The target was the plasmid segregation actin-type ATPase ParM from Agathobacter rectalis: MAVFPQCYAAVVDKIPAMAKKTLIVDIGSWTIDIMPVINKSPDESECVTIPKGLITCMRSINEQCVRQLNGEVDESEIQNIMRYGRSDIDDEYFAIIKAEIEDFVDKGYNSIREFGYNLKTTPIVFVGGGAVVMKNFGSHDAKNISYNLDVKANARGYEQLATMGLKSARRLS

The starting design was a 66-residue minibinder: GMSKEEIKRKIKFQEDALDSTYYELGKAYERYTEDDEELKEQIKAYENAIVRLKKNIENFKKQLEQ

Here is the predicted structure of the unmutated complex.
């Protein structure tokens, strides 16, 4: 069985067209999982899991908004910013939210580099509910990087985040 | 190939991630209620992550031993 069934399922249709070596990077709610696909087959021996995800990013955002501005931001607004890359929210709140999301994205890139991959030459496919976040806030926009933004997968990911984030916001307050 | 030092760094990183995941999972278990859906999702996600992390560490350790 594949080490990352959801990650594999997200790209199974695209495997026949993949390059000789491609990284599938699944940006999930609670984890980032990196699955190398070599000669169209997952390489379980080099899979990597990082216990960071969109929910951990949202928790960090809430902490910083409370700490720096003594205020909270609705989770639906944070999700809008993640999904669309922009907002009509107050500039001070937006700046904090954007900075935290960019830090999350940079940590994701650094993890890929740490495991020996060159972001400018390795084919990478971002998948999962966070793929759109990597697209909107990524600083490494390169021809070798693509994003699986399947509307159904993204919608399911956002619904899951909305449910989880509403409960998290209640606990933080 | 990866050098032995690079493999050791990857092992260390995954071991630190495993420790962090256990820590968060323990806190989630202490707060567990049947009607907290986010907590249940967190527990499930981190239990699954622990399985993957242990397998990843074992795979890297095999590479280190050659």

The binder met the site with two helices. Helix 1 lay against the target's V48, T49, I50, E114 and F115. Helix 2 ran from the target's R59 and W30, past T31 and D33, to the loop spanning E44 to C47. All structures and binding outcomes here are predictions, with no experimental measurements behind them. Each design was made from and compared with the reference, meaning the best design so far, initially the starting sequence.

## Design 1: Q42E+A45S

Q42E+A45S seemed to hurt predicted binding. In the reference, Q42 and A45 of binder helix 2 both rested against target W30. Adding a charge and a hydroxyl beside an indole ring may have been unfavorable, but the variant could not be placed reliably, and neither mutation could be singled out.

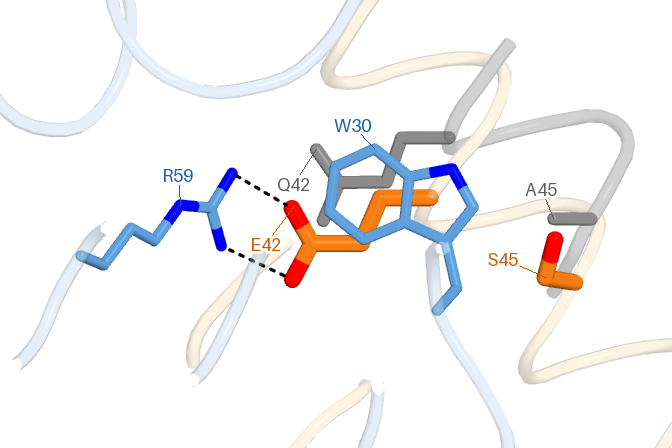
Q42E+A45S beside target W30 and R59, with old side chains in gray, new ones in orange and target residues in blue. The close-ups each come from a single predicted structure, whose polar contacts are dashed; the text goes by what most predictions agree on, which may be fewer bonds.

## Design 2: F13N

The takeaway for F13N was that modelled binding deteriorated. F13, in binder helix 1, had contacted target I50, E114 and F115. The variant's pose was uncertain, but a small polar amide would probably cover this largely hydrophobic patch poorly.

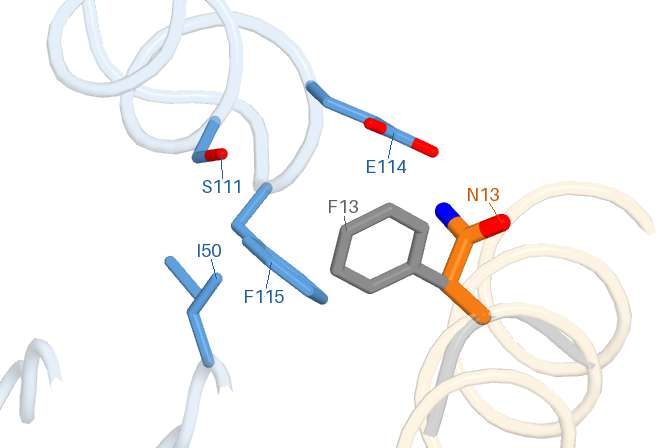
F13N laid onto the reference pose, with target I50, S111, E114 and F115.

## Design 3: Q14Y+A45K

Mutant Q14Y+A45K showed diminished predicted binding. Binder Q14, in helix 1, had touched target V48 and hydrogen-bonded to the T49 backbone, while binder A45 lay against target W30. Either larger side chain might have crowded the interface, although no dependable pose emerged to show this.

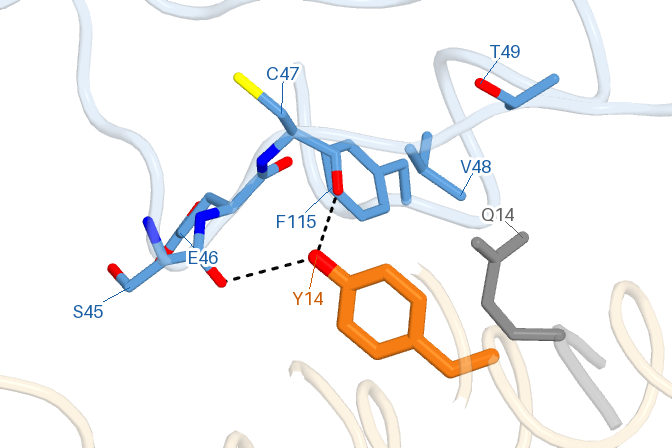
Q14Y near target V48, T49 and F115.

## Design 4: S20A+E38Q

All told, the S20A+E38Q variant was predicted to bind more strongly, and it became the reference. In binder helix 1, S20 had made no steady contact, and A20 only grazed target P51. In helix 2, E38 had formed salt bridges with target R59 and R171 and touched K167, whereas Q38 lay against target W30 and hydrogen-bonded to R59. A neutral amide may suit a position between an aromatic ring and an arginine, though the gain could not be assigned to either mutation alone.

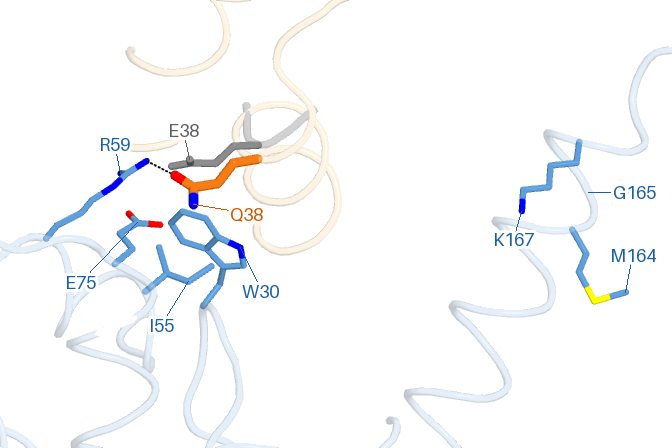
E38Q among target residues including W30, I55, R59 and K167.

## Design 5: Q42E

Q42E seemed to hurt computed binding severely. Binder E42 kept the glutamine's contact with target W30 and added a salt bridge to R59. Some packing was gained on target P51 and T49, but binder Q38 lost its hydrogen bond to target R59, binder Q14 its bond to the target T49 backbone, and binder F13 its contact with target I50. The carboxylate may have competed with Q38 for the arginine, so a new salt bridge need not bring a net gain.

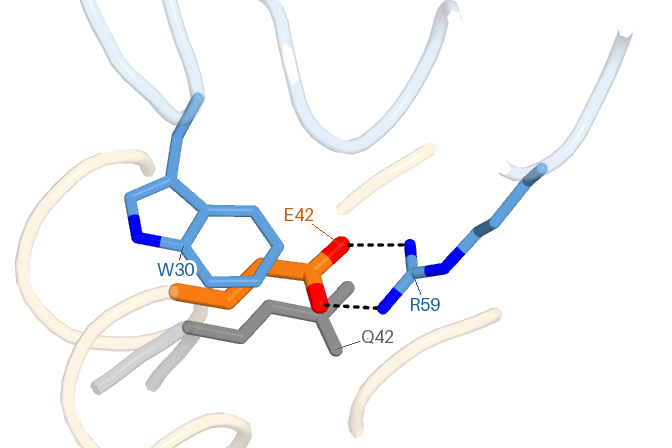
Q42E with target W30 and R59.

## Design 6: Q14F

For Q14F, the finding was that predicted binding deteriorated sharply. Binder F14 lay against target V48 and F115, but a phenyl ring cannot reproduce the glutamine's hydrogen bond to the T49 backbone. Elsewhere, gains that included a salt bridge from binder K10 to target E46 came with losses that included the bond from binder R52 to target T31. Extra hydrophobic contact apparently did not replace polar anchoring.

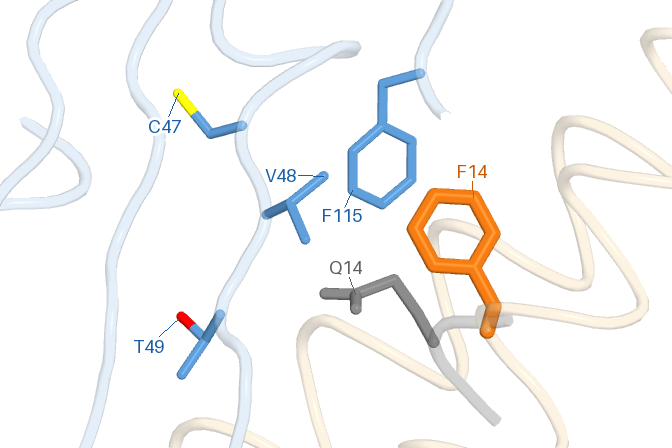
Q14F with target C47, V48, T49 and F115.

## Design 7: R52K

In mutant R52K, modelled binding was diminished. R52, in binder helix 2, had touched target V3, hydrogen-bonded to T31 and formed a salt bridge with D33. Lysine kept only the salt bridge, suggesting that the broad guanidinium group supplied useful hydrogen-bonding geometry as well as charge.

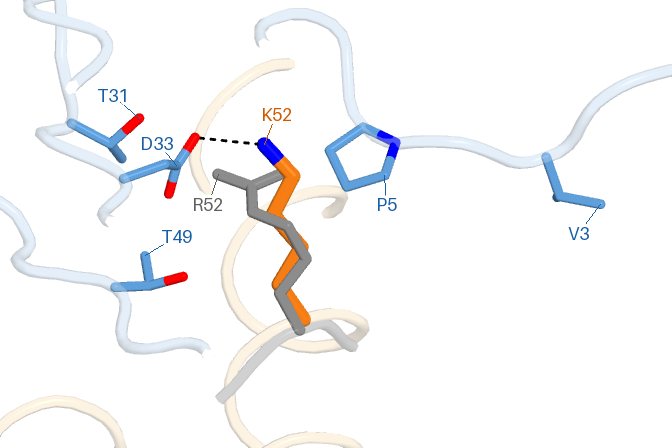
R52K near target V3, T31 and D33.

## Design 8: K10G+A45S

Overall, the K10G+A45S variant was expected to bind more weakly. K10, in binder helix 1, had lain along target F115 and hydrogen-bonded to its backbone, whereas glycine scarcely reached it. Binder S45 preserved the alanine's contact with target W30. Loss of the lysine contacts and glycine's low helix propensity were plausible causes, although the serine may have contributed.

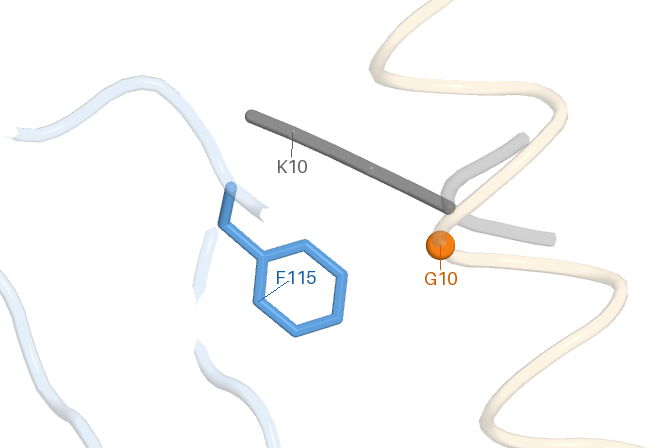
K10G beside target F115.

## Design 9: K10H+A17I

K10H+A17I appeared to hurt predicted binding greatly. In the reference, binder K10 engaged target F115, and A17 of the same helix sat against target P51. Histidine may have fallen short of the backbone hydrogen bond, or branched isoleucine may have crowded the proline. Without a reliable pose, both remained conjecture.

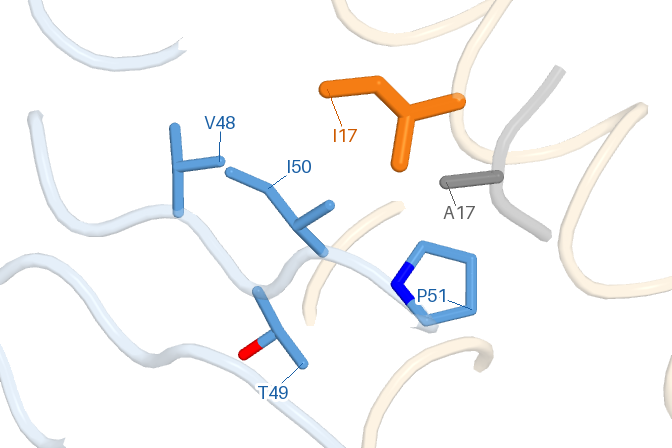
A17I with target V48, T49, I50 and P51.

## Design 10: A20P

The result for A20P was a steep deterioration in computed binding. Binder A20 had only brushed target P51, so there was little direct contact to lose. The variant had no trustworthy pose, but proline lacks a backbone amide hydrogen and probably distorted helix 1.

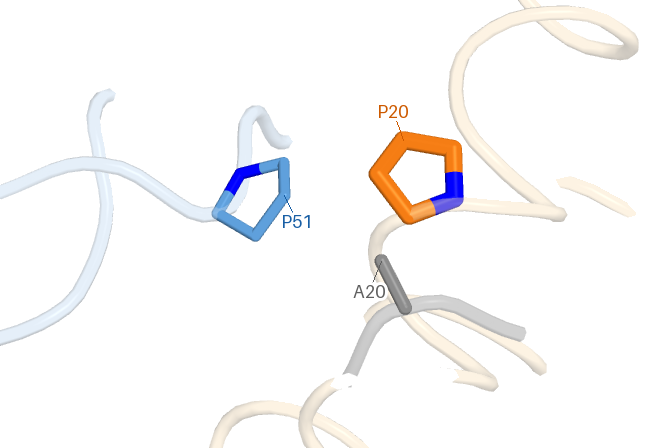
A20P beside target P51.

## Design 11: Q14F+E41D

Mutant Q14F+E41D had diminished predicted affinity. Binder F14 again met target V48 and F115 without the glutamine's bond to T49, while D41 in binder helix 2, like E41, hardly touched target W30. The pose shifted, and the binder's M2, A45 and R52 lost contacts with target E46, W30 and T31, respectively. The penalty was smaller than for Q14F alone, a difference the contacts did not explain.

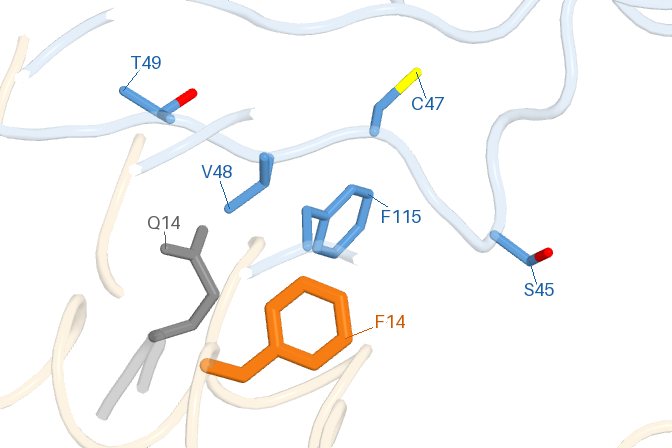
Q14F near target S45, V48, T49 and F115.

## Design 12: Q42L+Q63N

On balance, the Q42L+Q63N variant was modelled as binding far more weakly. Binder L42 still lay against target W30. Near the end of helix 2, Q63 had hydrogen-bonded to the target S45 backbone, but the shorter N63 made no lasting contact. The pose moved, and the binder's Q14 and R52 lost their bonds to target T49 and T31. Either reduced reach at 63 or removal of the amide at 42 could have been responsible.

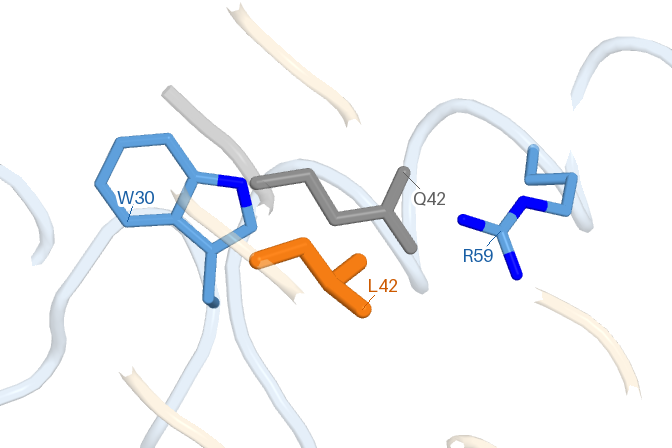
Q42L with target W30 and R59.

## Design 13: Q38E+Q42E

Q38E+Q42E seemed to hurt modelled binding badly. Both binder positions stayed against target W30, but residue 38 lost its hydrogen bond to target R59, which formed a salt bridge with binder E42. Farther away, binder R52 lost its links to target T31 and D33, and binder Q14 its bond to target T49. As in design 5, added negative charge appeared to suit this region poorly despite the nearby arginine.

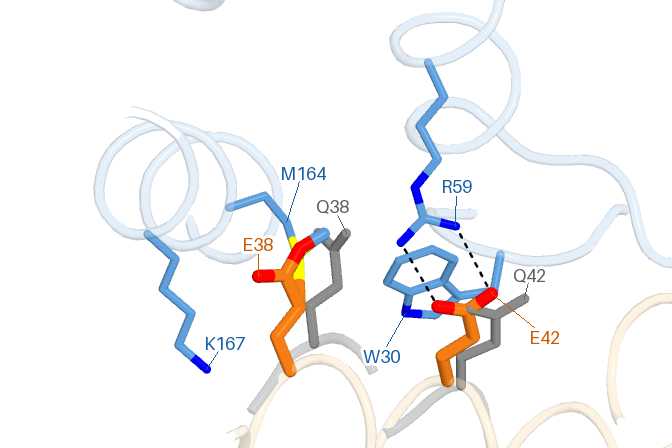
Q38E+Q42E near target W30, R59 and K167, with the old binder laid onto the new pose.

## Design 14: R9Y+N59Q

The takeaway for R9Y+N59Q was that predicted binding deteriorated greatly. R9, in binder helix 1, had hydrogen-bonded to the target E114 backbone. N59, in binder helix 2, had bonded to the target E44 backbone and touched S45. Such bonds depend on side-chain length and direction, so either mutation could have broken one, but the variant's placement was unresolved.

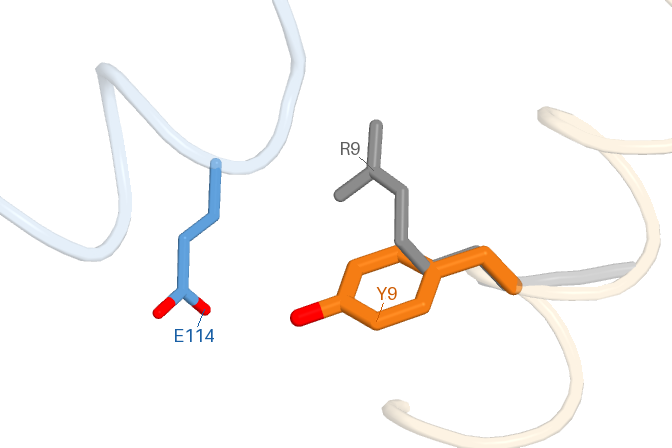
R9Y laid onto the reference pose, beside target E114.

## Design 15: E41M+A45L

In mutant E41M+A45L, computed binding was severely diminished. Binder E41 had skimmed target W30, and binder A45 had sat directly against it. No convincing pose was obtained. Larger hydrophobic residues can suit a tryptophan surface, but there may have been too little room for leucine, and loss of the glutamate may also have mattered.

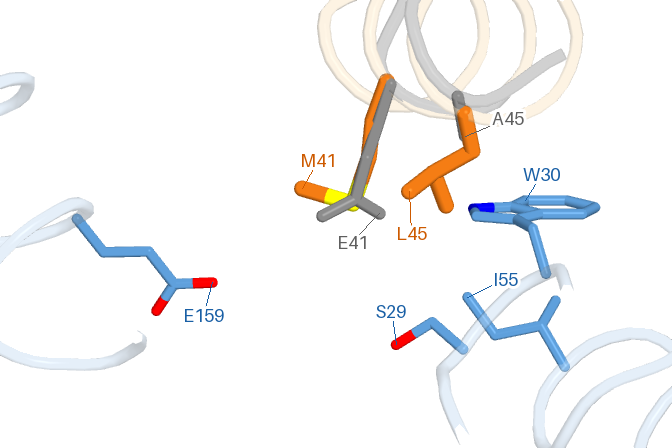
E41M+A45L laid onto the reference pose, with target S29, W30, I55 and E159.

## Design 16: F13W+L53F

All told, the F13W+L53F variant was predicted to bind far more weakly. In the reference, binder F13 contacted target V48, I50 and F115, and L53 of binder helix 2 contacted target T49. Added aromatic bulk on either helix might have held the binder off this strand, although the pose was too uncertain to tell.

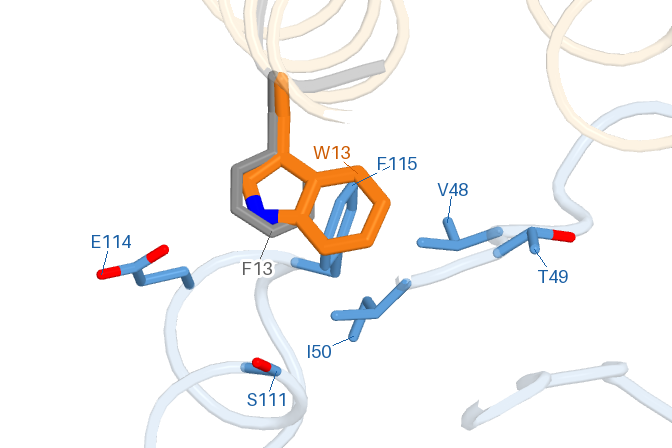
F13W laid onto the reference pose, near target V48, I50, E114 and F115.

## Design 17: E41K

E41K seemed to hurt predicted binding severely. Binder E41 had made only marginal contact with target W30, and K41 made no steady contact, while binder Q38 lost its hydrogen bond to target R59. Charge reversal may have disturbed the electrostatics around that arginine, but the contacts did not account for so large an effect.

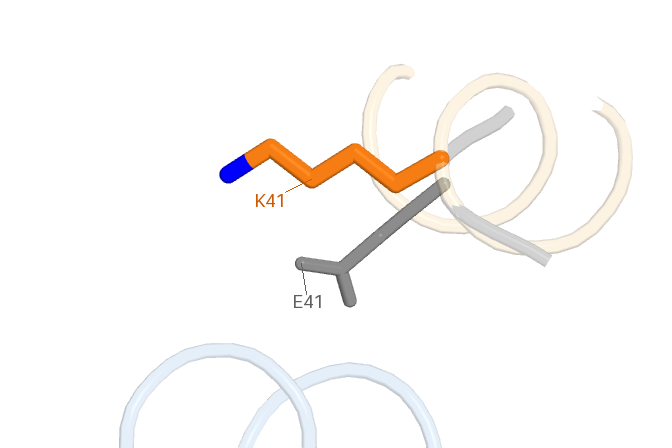
E41K, with the old binder laid onto the new pose and no target residue close enough to draw.

## Design 18: F13L

For F13L, the finding was that predicted binding improved greatly, and the variant became the reference. Binder F13 had contacted target V48, I50 and F115, whereas L13 settled against target E114 and F115. Leucine kept the hydrophobic character that asparagine lacked, with less bulk than phenylalanine or tryptophan. It may therefore have let helix 1 seat more comfortably, although the contacts alone did not explain the size of the gain.

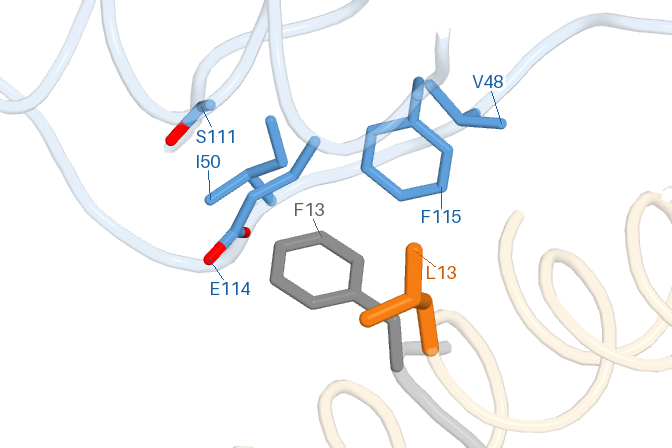
F13L with target V48, I50, S111, E114 and F115.

## The resulting interface

The best design overall carried F13L+S20A+E38Q: GMSKEEIKRKIKLQEDALDATYYELGKAYERYTEDDEQLKEQIKAYENAIVRLKKNIENFKKQLEQ

It was predicted to bind far better than the starting design, and its interface was modelled with confidence.

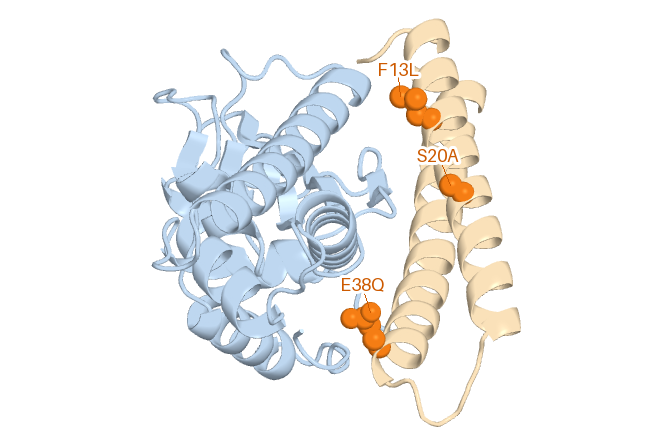
The whole final complex, with the target in pale blue, the binder in pale orange and the side chains changed by F13L+S20A+E38Q as orange spheres.

On binder helix 1, the predictions favored a medium-sized aliphatic residue at 13, against target E114 and F115, with R9 and K10 reaching the backbone of those same residues. They also favored glutamine at 14, bonded to the target T49 backbone, and retained alanines at 17 and 20 near target P51.

On helix 2, they favored neutral glutamines at 38 and 42, both hydrogen-bonded to target R59 in the final model and flanking target W30 together with binder A45 and Y46. Arginine was preferred at 52, where it linked target T31 and D33. The binder's N56, N59 and Q63 supplied amides to the backbone of target C47, E44 and S45, with binder L53 and F60 packing alongside, although none of these was tested alone.

The predictions disfavored glutamate at 42, lysine at 41 or 52, asparagine at 13, aromatic residues at 14 and proline at 20. Designs with added bulk at 13, 17, 45 or 53 also fared poorly, though always with a second mutation present. Overall, the models favored compact hydrophobic packing and well-placed hydrogen bonds, many to the target's backbone, over larger side chains or additional charge.